# A minibinder interface on a bacterial ribosomal-protein-alanine N-acetyltransferase

The target was a bacterial ribosomal-protein-alanine N-acetyltransferase, a type of enzyme that acetylates the amino termini of ribosomal proteins.

Target sequence: MISLIKLSEEAFTLYRDQILAIEKASFPSPWGARAFLEEARNPVSYLWALRKGEHILGYICFWMFAGEVHLLNIAIHPQHRRQGLGTALLKKMKSFALSQAIEKIYLEVRPSNVAARRFYTKAGFQERGRRKRYYTDTGEDAIVMSLELFDRSESRAERCGAAGMTFSTSEAQKDFEVSKKRIDLPF

The starting design was a 68-residue minibinder: MEDYYIDAYIIPDLLAKFRELVHYDRSKEDMKKFLKELKKKKKNNKFSKEGDEIIKFLIDRVEELLKE

Predicted structure:
């Protein structure tokens, strides 16, 4: 049985070697243990893992504040990829964000990471812009993507064809300010 | 209204800087410089309640890290 668990400091420490191995296998600039521990401590950060027995299958990390979510990290154990686990983690994040009346989810992704871009597009994310030479390891731009969460009930109320969600007019300014820093979203 | 804008403009930047400091094991000098920036931003800006709590967390964490 696969369960979703919170990675507190204690839980991260228990599964540390597995998590760091997945991270190292997944990204050119992997997070270290301190990064995970600080996210476990950070009150606006959510660090969740998929566990089966004693095995970590994957994890997700995102920030939630000021009506927004910022996806920072998502990784699946190499031997468990392409089994819908990444989609499941993303769905859990989206459901939680919606339950908290979050309006937008943002992320950055490397242009060269075609698989991640396709994954996010299938999940409903749209490309919003680029940050020139954002990733210092390769000199790549970052593609900024966002997902709008307009319907708090997840109802099919959008069938009404009513005017768009409120205040979309203010988001243009925020969309291009979301990620001025080098936040790796590795795949 | 402006509180929303200030939070969204400033807080992600401060969080990203904190993450970089932690990721790359930056010097105590770099942490002290960041602590000064955090305190200045907190003093000079009117954040939401949530934004103030985030900045307090960052200040407290940087102060703890400086003691290590």
């Amino acid at each position: 049985m696969i369960s979703l668990i919170k990675l507190s400091e204690e839980a991260f420490t228990l599964y540390r070697d597995q998590i760091l191995a997945i991270e190292k296998a997944s990204f050119p600039s992997p997070w270290g243990a301190r990064a995970f521990l600080e996210e476990a401590r950070n009150p606006v950060s959510y660090l969740w893992a998929l566990r089966k027995g004693e095995h970590i299958l994957g994890y997700i990390c995102f920030w939630m504040f000021a009506g927004e979510v910022h996806l920072l990290n998502i990784a699946i154990h190499p031997q468990h990829r392409r089994q819908g686990l990444g989609t499941a983690l993303l769905k859990k994040m989206k459901s939680f964000a919606l339950s908290q009346a979050i309006e937008k989810i943002y992320l950055e992704v490397r242009p060269s990471n075609v698989a991640a871009r396709r994954f996010y597009t299938k999940a409903g994310f749209q490309e919003r812009g680029r940050r020139k030479r954002y990733y210092t390891d390769t000199g790549e731009d970052a593609i900024v993507m966002s997902l709008e969460l307009f319907d708090r009930s997840e109802s099919r109320a959008e069938r009404c064809g009513a005017a768009g969600m409120t205040f979309s007019t203010s988001e243009a300014q925020k969309d291009f300010e979301v990620s001025k820093k080098r936040i790796d979203l590795p795949f | 209204m402006e509180d929303y804008y200030i939070d969204a403009y400033i807080i992600p930047d401060l969080l990203a800087k904190f993450r970089e400091l932690v990721h790359y094991d930056r010097s105590k000098e770099d942490m002290k410089k960041f602590l000064k920036e955090l305190k200045k931003k907190k003093k000079n800006n009117k954040f939401s309640k949530e934004g103030d709590e985030i900045i307090k967390f960052l200040i407290d964490r940087v102060e703890e890290l400086l003691k290590e």

The site included a target helix carrying Arg34, Glu38, Glu39 and Arg41, strands bearing Trp63, Phe65 and His70, and loops around Trp31, Pro43 and Ala66. The binder met it chiefly through helices 1 and 3.

All structures and binding outcomes described here were computed, and none was measured. Each candidate was made from, and compared with, the best design up to that point, called the incumbent.

## The contact faces of binder helices 1 and 3

The D13N+F57L+L65V variant showed far poorer predicted binding. No reliable pose emerged, so only the original contacts could be examined. In helix 3, binder Phe57 had rested against target Arg41, Asn42 and Pro43, whereas binder Leu65 had only grazed the target and Asp13 had no stable contact. Removal of the aromatic ring was a plausible cause, although it was not isolated.

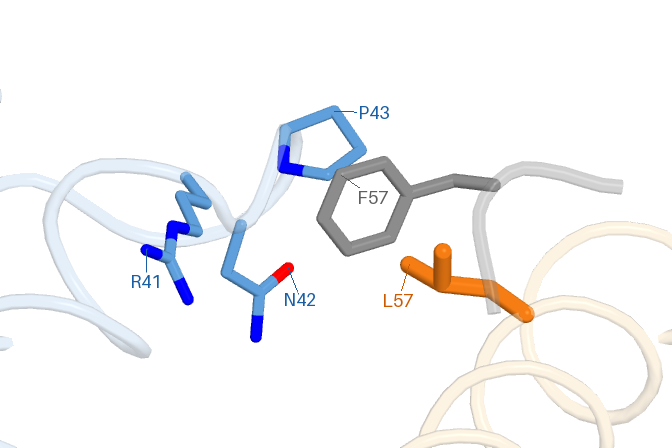
F57L beside target Arg41, Asn42 and Pro43, with the old side chain in gray, the new one in orange and target residues in blue. Each close-up shows one of several predicted models, with close polar atoms joined by dashes; the description keeps to bonds found in a majority of the models.

With R19Q+E20I+R61L, predicted binding became much worse, and the binder could not be placed with confidence. Binder Arg19 had lain against target Trp31 and Trp63, while Glu20 was peripheral. Binder Arg61 had formed a salt bridge with target Glu38, despite the nearby positive charge of target Arg41. Leucine cannot form that ion pair, but either arginine replacement could have contributed.

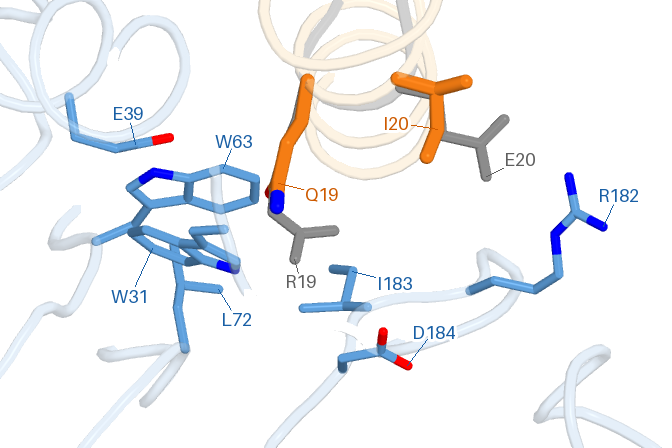
R19Q and E20I, laid onto the earlier pose, near target Trp31, Trp63 and Arg182.

The model suggested that D7L+L15R+R61L severely hindered recognition of the target, and it gave no dependable pose. Binder Asp7 had only brushed target Ala66, but binder Leu15 had sat among target Val44, Trp63 and Phe65. Burying a charge in such a hydrophobic patch is usually costly. Because R61L was also present, the loss could not be assigned to position 15 alone.

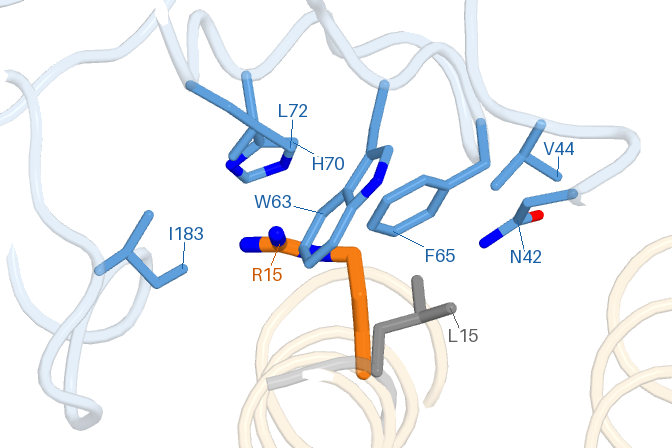
L15R, laid onto the earlier pose, near target Val44, Trp63 and Phe65.

For F18V, predicted binding deteriorated sharply relative to the incumbent. This mutation alone left the pose uncertain. Binder Phe18 had leaned on target Glu38, a modest contact that did not fully explain so large an effect. The ring may also have supported the binder's own helical packing, which the short, branched valine would do poorly.

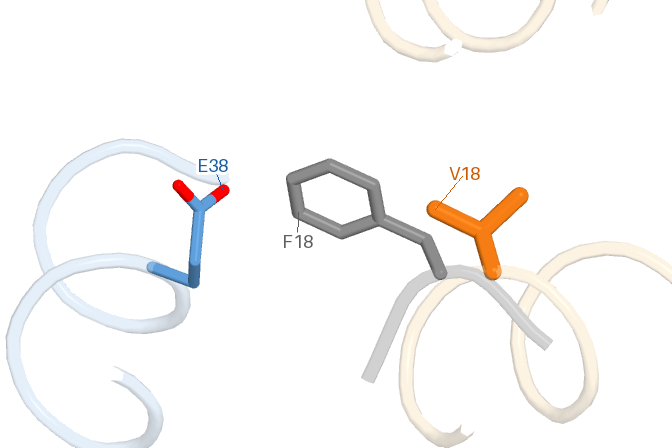
F18V beside target Glu38.

The predicted outcome for D13L+E20M+I54Y was a loss against the incumbent. Neither Leu13 nor Met20 of the binder held a stable target contact. Binder Ile54 had fitted against target Val44 and Phe65; tyrosine instead hydrogen-bonded to target Asn42 and lay along Asn42, Pro43 and Val44. The pose shifted, and binder Phe57 lost contact with target Arg41. The new hydrogen bond apparently did not compensate for the disturbed packing.

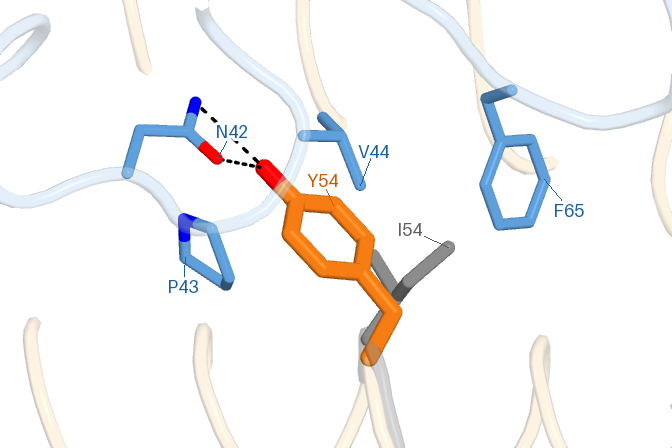
I54Y, with the old binder laid onto the new pose, near target Asn42, Pro43, Val44 and Phe65.

The L65I variant roughly kept its predicted affinity, and the starting design remained the incumbent. Binder Leu65 had skimmed target Arg34 and Glu38, and isoleucine skimmed only Glu38. A conservative exchange at the edge of the interface evidently mattered little.

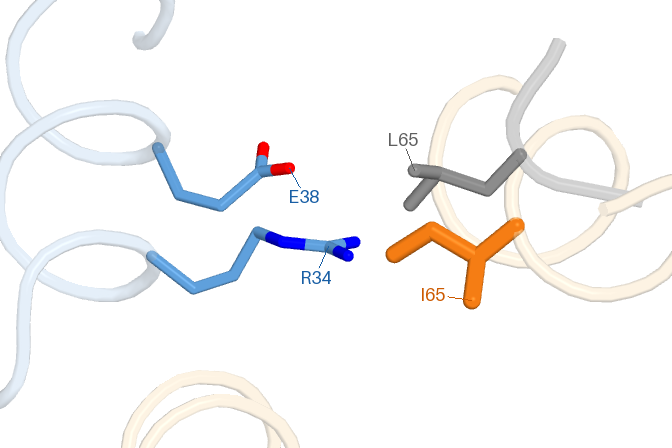
L65I near target Arg34 and Glu38.

The A8R+F57W+L65F variant showed better predicted binding and became the incumbent. Binder Ala8 had made no lasting contact, whereas arginine reached the backbone of target Ala66 with a hydrogen bond and formed salt bridges with target Glu68 and Glu103. Binder Trp57 covered the same Arg41–Pro43 stretch of the target with a larger ring, while binder Phe65 only grazed target Arg34. Binder Pro12 also gained contact with target His70. Matching arginine to an acidic patch offered the most visible explanation, but the mutations were not separated.

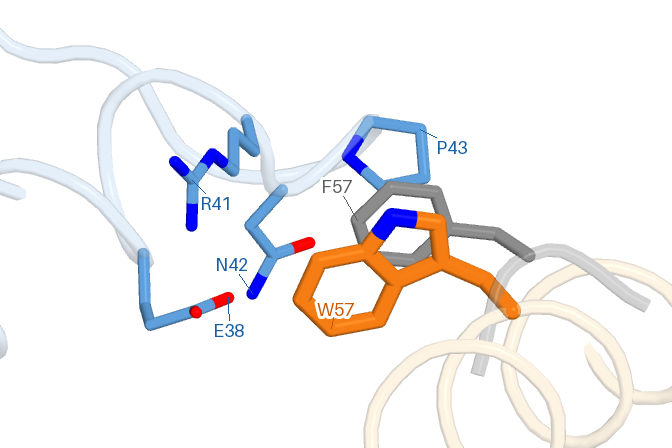
F57W beside target Glu38, Arg41, Asn42 and Pro43.

## The surroundings of target Ala66 and Trp31

When it came to K17E+V22S+E50A, predicted binding got worse. Binder position 17 stayed clear of the target. Serine at position 22 scarcely reached target Arg34 and Glu38, against which valine had been seated. Binder Ala50 gave up both the packing against target Phe65 and the hydrogen bond to the Ala66 backbone that glutamate had supplied. Although binder His23 gained contact with target Ala35, binder Glu68 lost its salt bridge to target Arg34. Shortening or shrinking the contact side chains probably left the interface less well filled.

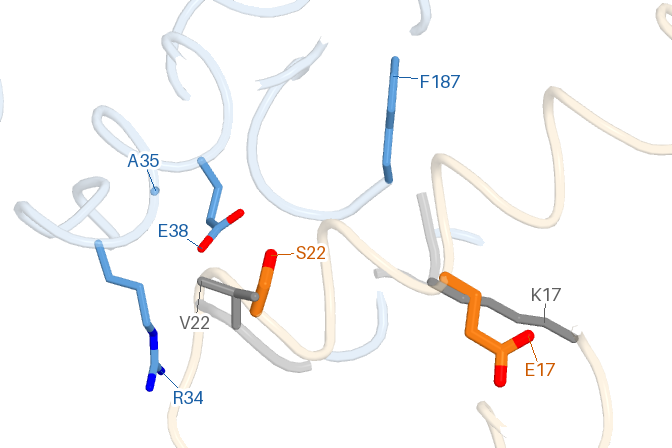
V22S and K17E, with target Arg34, Ala35, Glu38 and Phe187.

The model suggested that E50K hindered recognition of the target. The binder's new lysine still lay against target Phe65 but lacked the hydrogen bond to the Ala66 backbone, and binder His23 lost its bond to the backbone of target Pro30. Glutamate can accept a hydrogen bond from a backbone amide and lysine cannot, which may explain the cost in this pose.

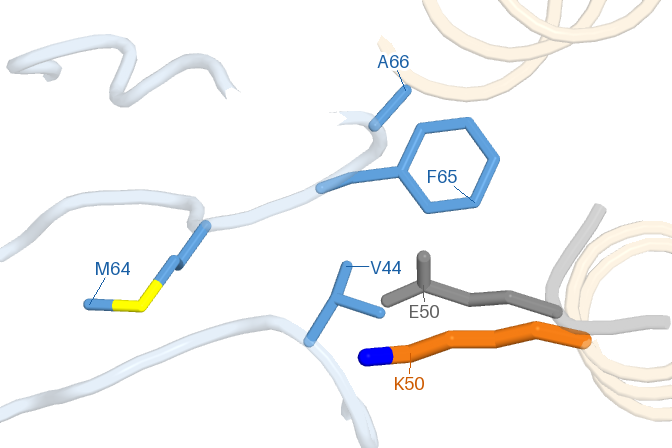
E50K near target Val44, Met64, Phe65 and Ala66.

For R19T+E50D+E68L, predicted binding deteriorated relative to the incumbent. Binder Thr19 retained contact with target Trp31 and added a hydrogen bond to target Glu39. However, binder Asp50 held neither target Phe65 nor Ala66, binder Leu68 gave up the salt bridge with target Arg34, and the pose shifted. Aspartate was presumably too short despite preserving the charge, and these losses may have masked any benefit from threonine.

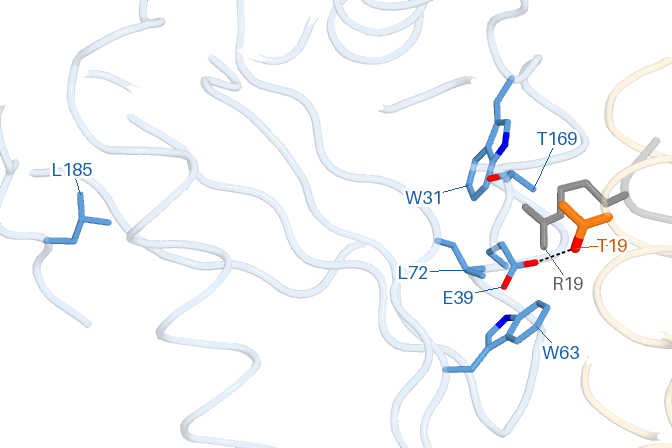
R19T near target Trp31, Glu39 and Trp63.

The predicted outcome for R19H was a gain over the incumbent, and the mutation was carried forward. Binder Arg19 had simply rested against target Trp31; histidine kept that contact and hydrogen-bonded to both Trp31 and Glu39. Binder His23 also exchanged its bond to the target Pro30 backbone for one to Ser29. A compact ring able to donate and accept hydrogen bonds appeared well suited to this mixed aromatic and acidic surface.

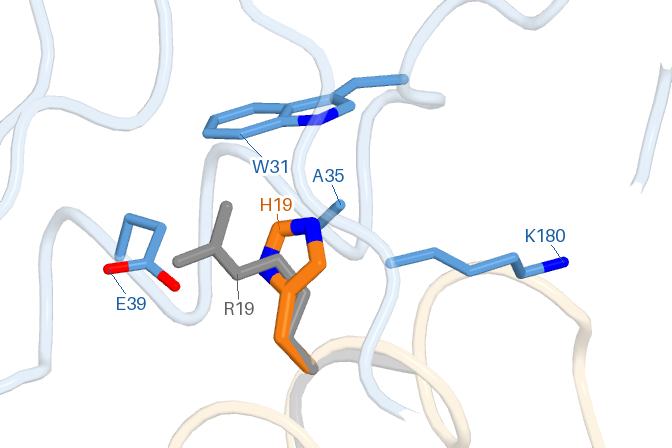
R19H, with the old binder laid onto the new pose, near target Trp31, Ala35 and Glu39.

## Binder helix 1 and the margins of the site

The Y5E+Y9I+E20F variant approximately kept its predicted affinity and was not adopted. Binder positions 5 and 9 had no steady contact before or after mutation. Binder Phe20 settled against target Arg182, whereas glutamate had only brushed Lys180. As the pose shifted, binder His23 and Tyr24 lost hydrogen bonds to target Ser29, and His23 bonded to the target backbone at Pro30 and Gly32. These exchanges seemed to balance.

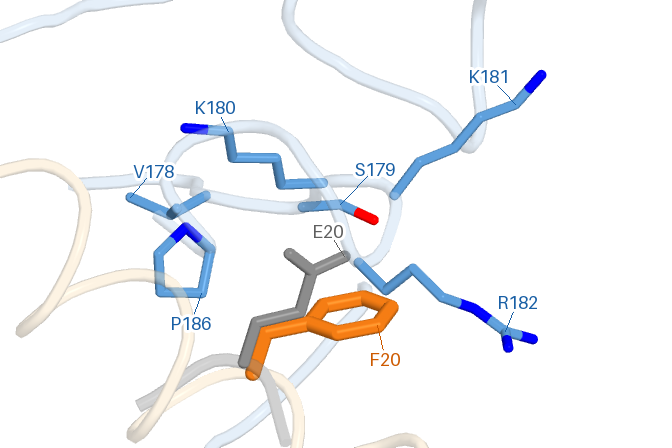
E20F near target Lys180, Lys181 and Arg182.

The P12I+A16R+H23K variant showed better predicted binding and replaced the incumbent. Binder Ile12 added target Trp63 to the Phe65 and His70 contacts made by proline, and isoleucine is generally easier to accommodate within a helix. Binder Arg16 extended across target Trp63, which alanine had scarcely reached, and formed a salt bridge with target Glu108, albeit near the like-charged Arg131. Binder Lys23 lay against target Ser29 and Trp31 and bonded to the Ser29 backbone.

In the shifted pose, binder Asp7 gained packing with target Phe65, and binder Arg61 with target Arg41. Binder Arg8, Leu15 and Tyr24 lost their links to target Glu103, Phe65 and Ser29, respectively. Fuller coverage of Trp63 and the new ion pair were plausible benefits, although no mutation could be credited individually.

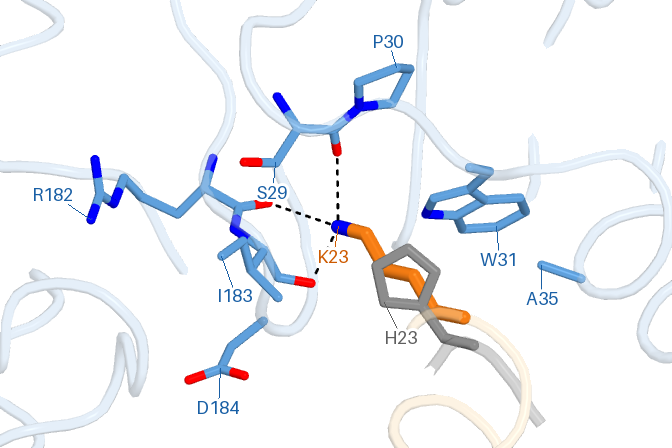
H23K near target Ser29, Pro30 and Trp31.

With E20K+K23L+E50K, predicted binding stayed about where it was, and the incumbent was retained. Binder Lys20 reached target Tyr134 and bonded to its backbone, while binder Leu23 kept target Trp31 but released Ser29. Binder His19 lost its hydrogen bond to target Trp31 but met Trp63, and binder Arg16 and Trp57 gained hydrogen bonds to target His70 and the Arg41 backbone, respectively. Binder Lys50 preserved the contact with target Phe65. In this incumbent Glu50 already lacked its bond to target Ala66, so E50K may have had less to remove than before, or the other mutations may have offset it.

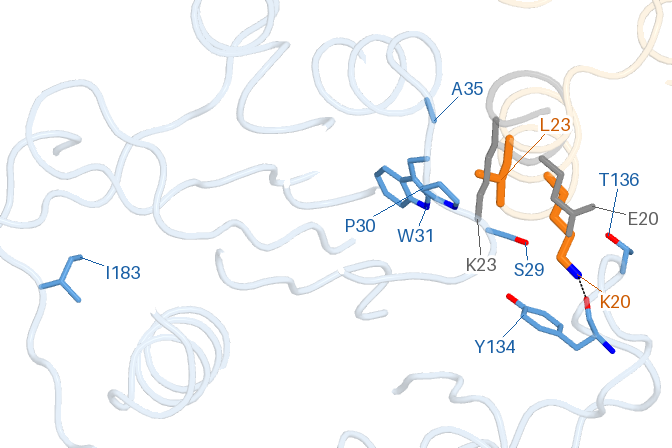
K23L and E20K near target Ser29, Trp31 and Tyr134.

The model suggested that Y4R had little effect on recognition of the target, and it was not carried forward. Binder Tyr4 had lain against target Ala66 and Gly67. Arginine kept Ala66 and bonded to its backbone but left Gly67, apparently an even trade.

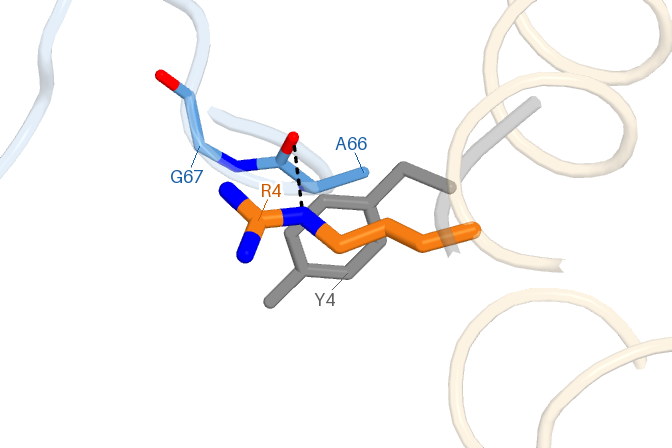
Y4R beside target Ala66 and Gly67.

## The resulting interface and its requirements

The best design overall carried A8R+P12I+A16R+R19H+H23K+F57W+L65F. Its predicted binding was far better than that of the starting design, and its interface was modelled with confidence.

Final sequence: MEDYYIDRYIIIDLLRKFHELVKYDRSKEDMKKFLKELKKKKKNNKFSKEGDEIIKWLIDRVEEFLKE

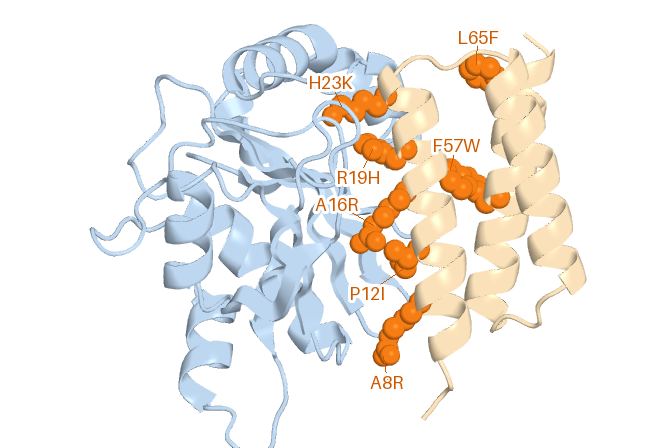
The final complex, with the target in pale blue, the binder in pale orange and side chains that differ from the start as orange spheres.

The predictions favored hydrophobic coverage of target Val44, Trp63 and Phe65, supplied by binder Ile11, Ile12, Leu15 and Ile54. They also favored a large aromatic ring at binder position 57 over target Arg41–Pro43, with binder Phe18 and Val22 against the helix bearing target Glu38. Around this packing, the preferred design paired binder Arg8, Arg16 and Arg61 with target Glu68, Glu108 and Glu38, respectively. It placed binder His19 between target Trp31 and Glu39, Lys23 by target Ser29, and the long Glu50 side chain against target Phe65. Among the adopted mutations, only R19H was supported in isolation.

The predictions argued most directly against shrinking binder Phe18, and against lysine at position 50 while glutamate there bonded to the target backbone. Combined mutations further cautioned against a charge at binder position 15, tyrosine at 54, smaller side chains at 22, 50 or 57, and removal of Arg61. Binder positions 4, 5, 9, 20 and 65 appeared more tolerant, and new contacts at these margins did not by themselves promise stronger predicted binding.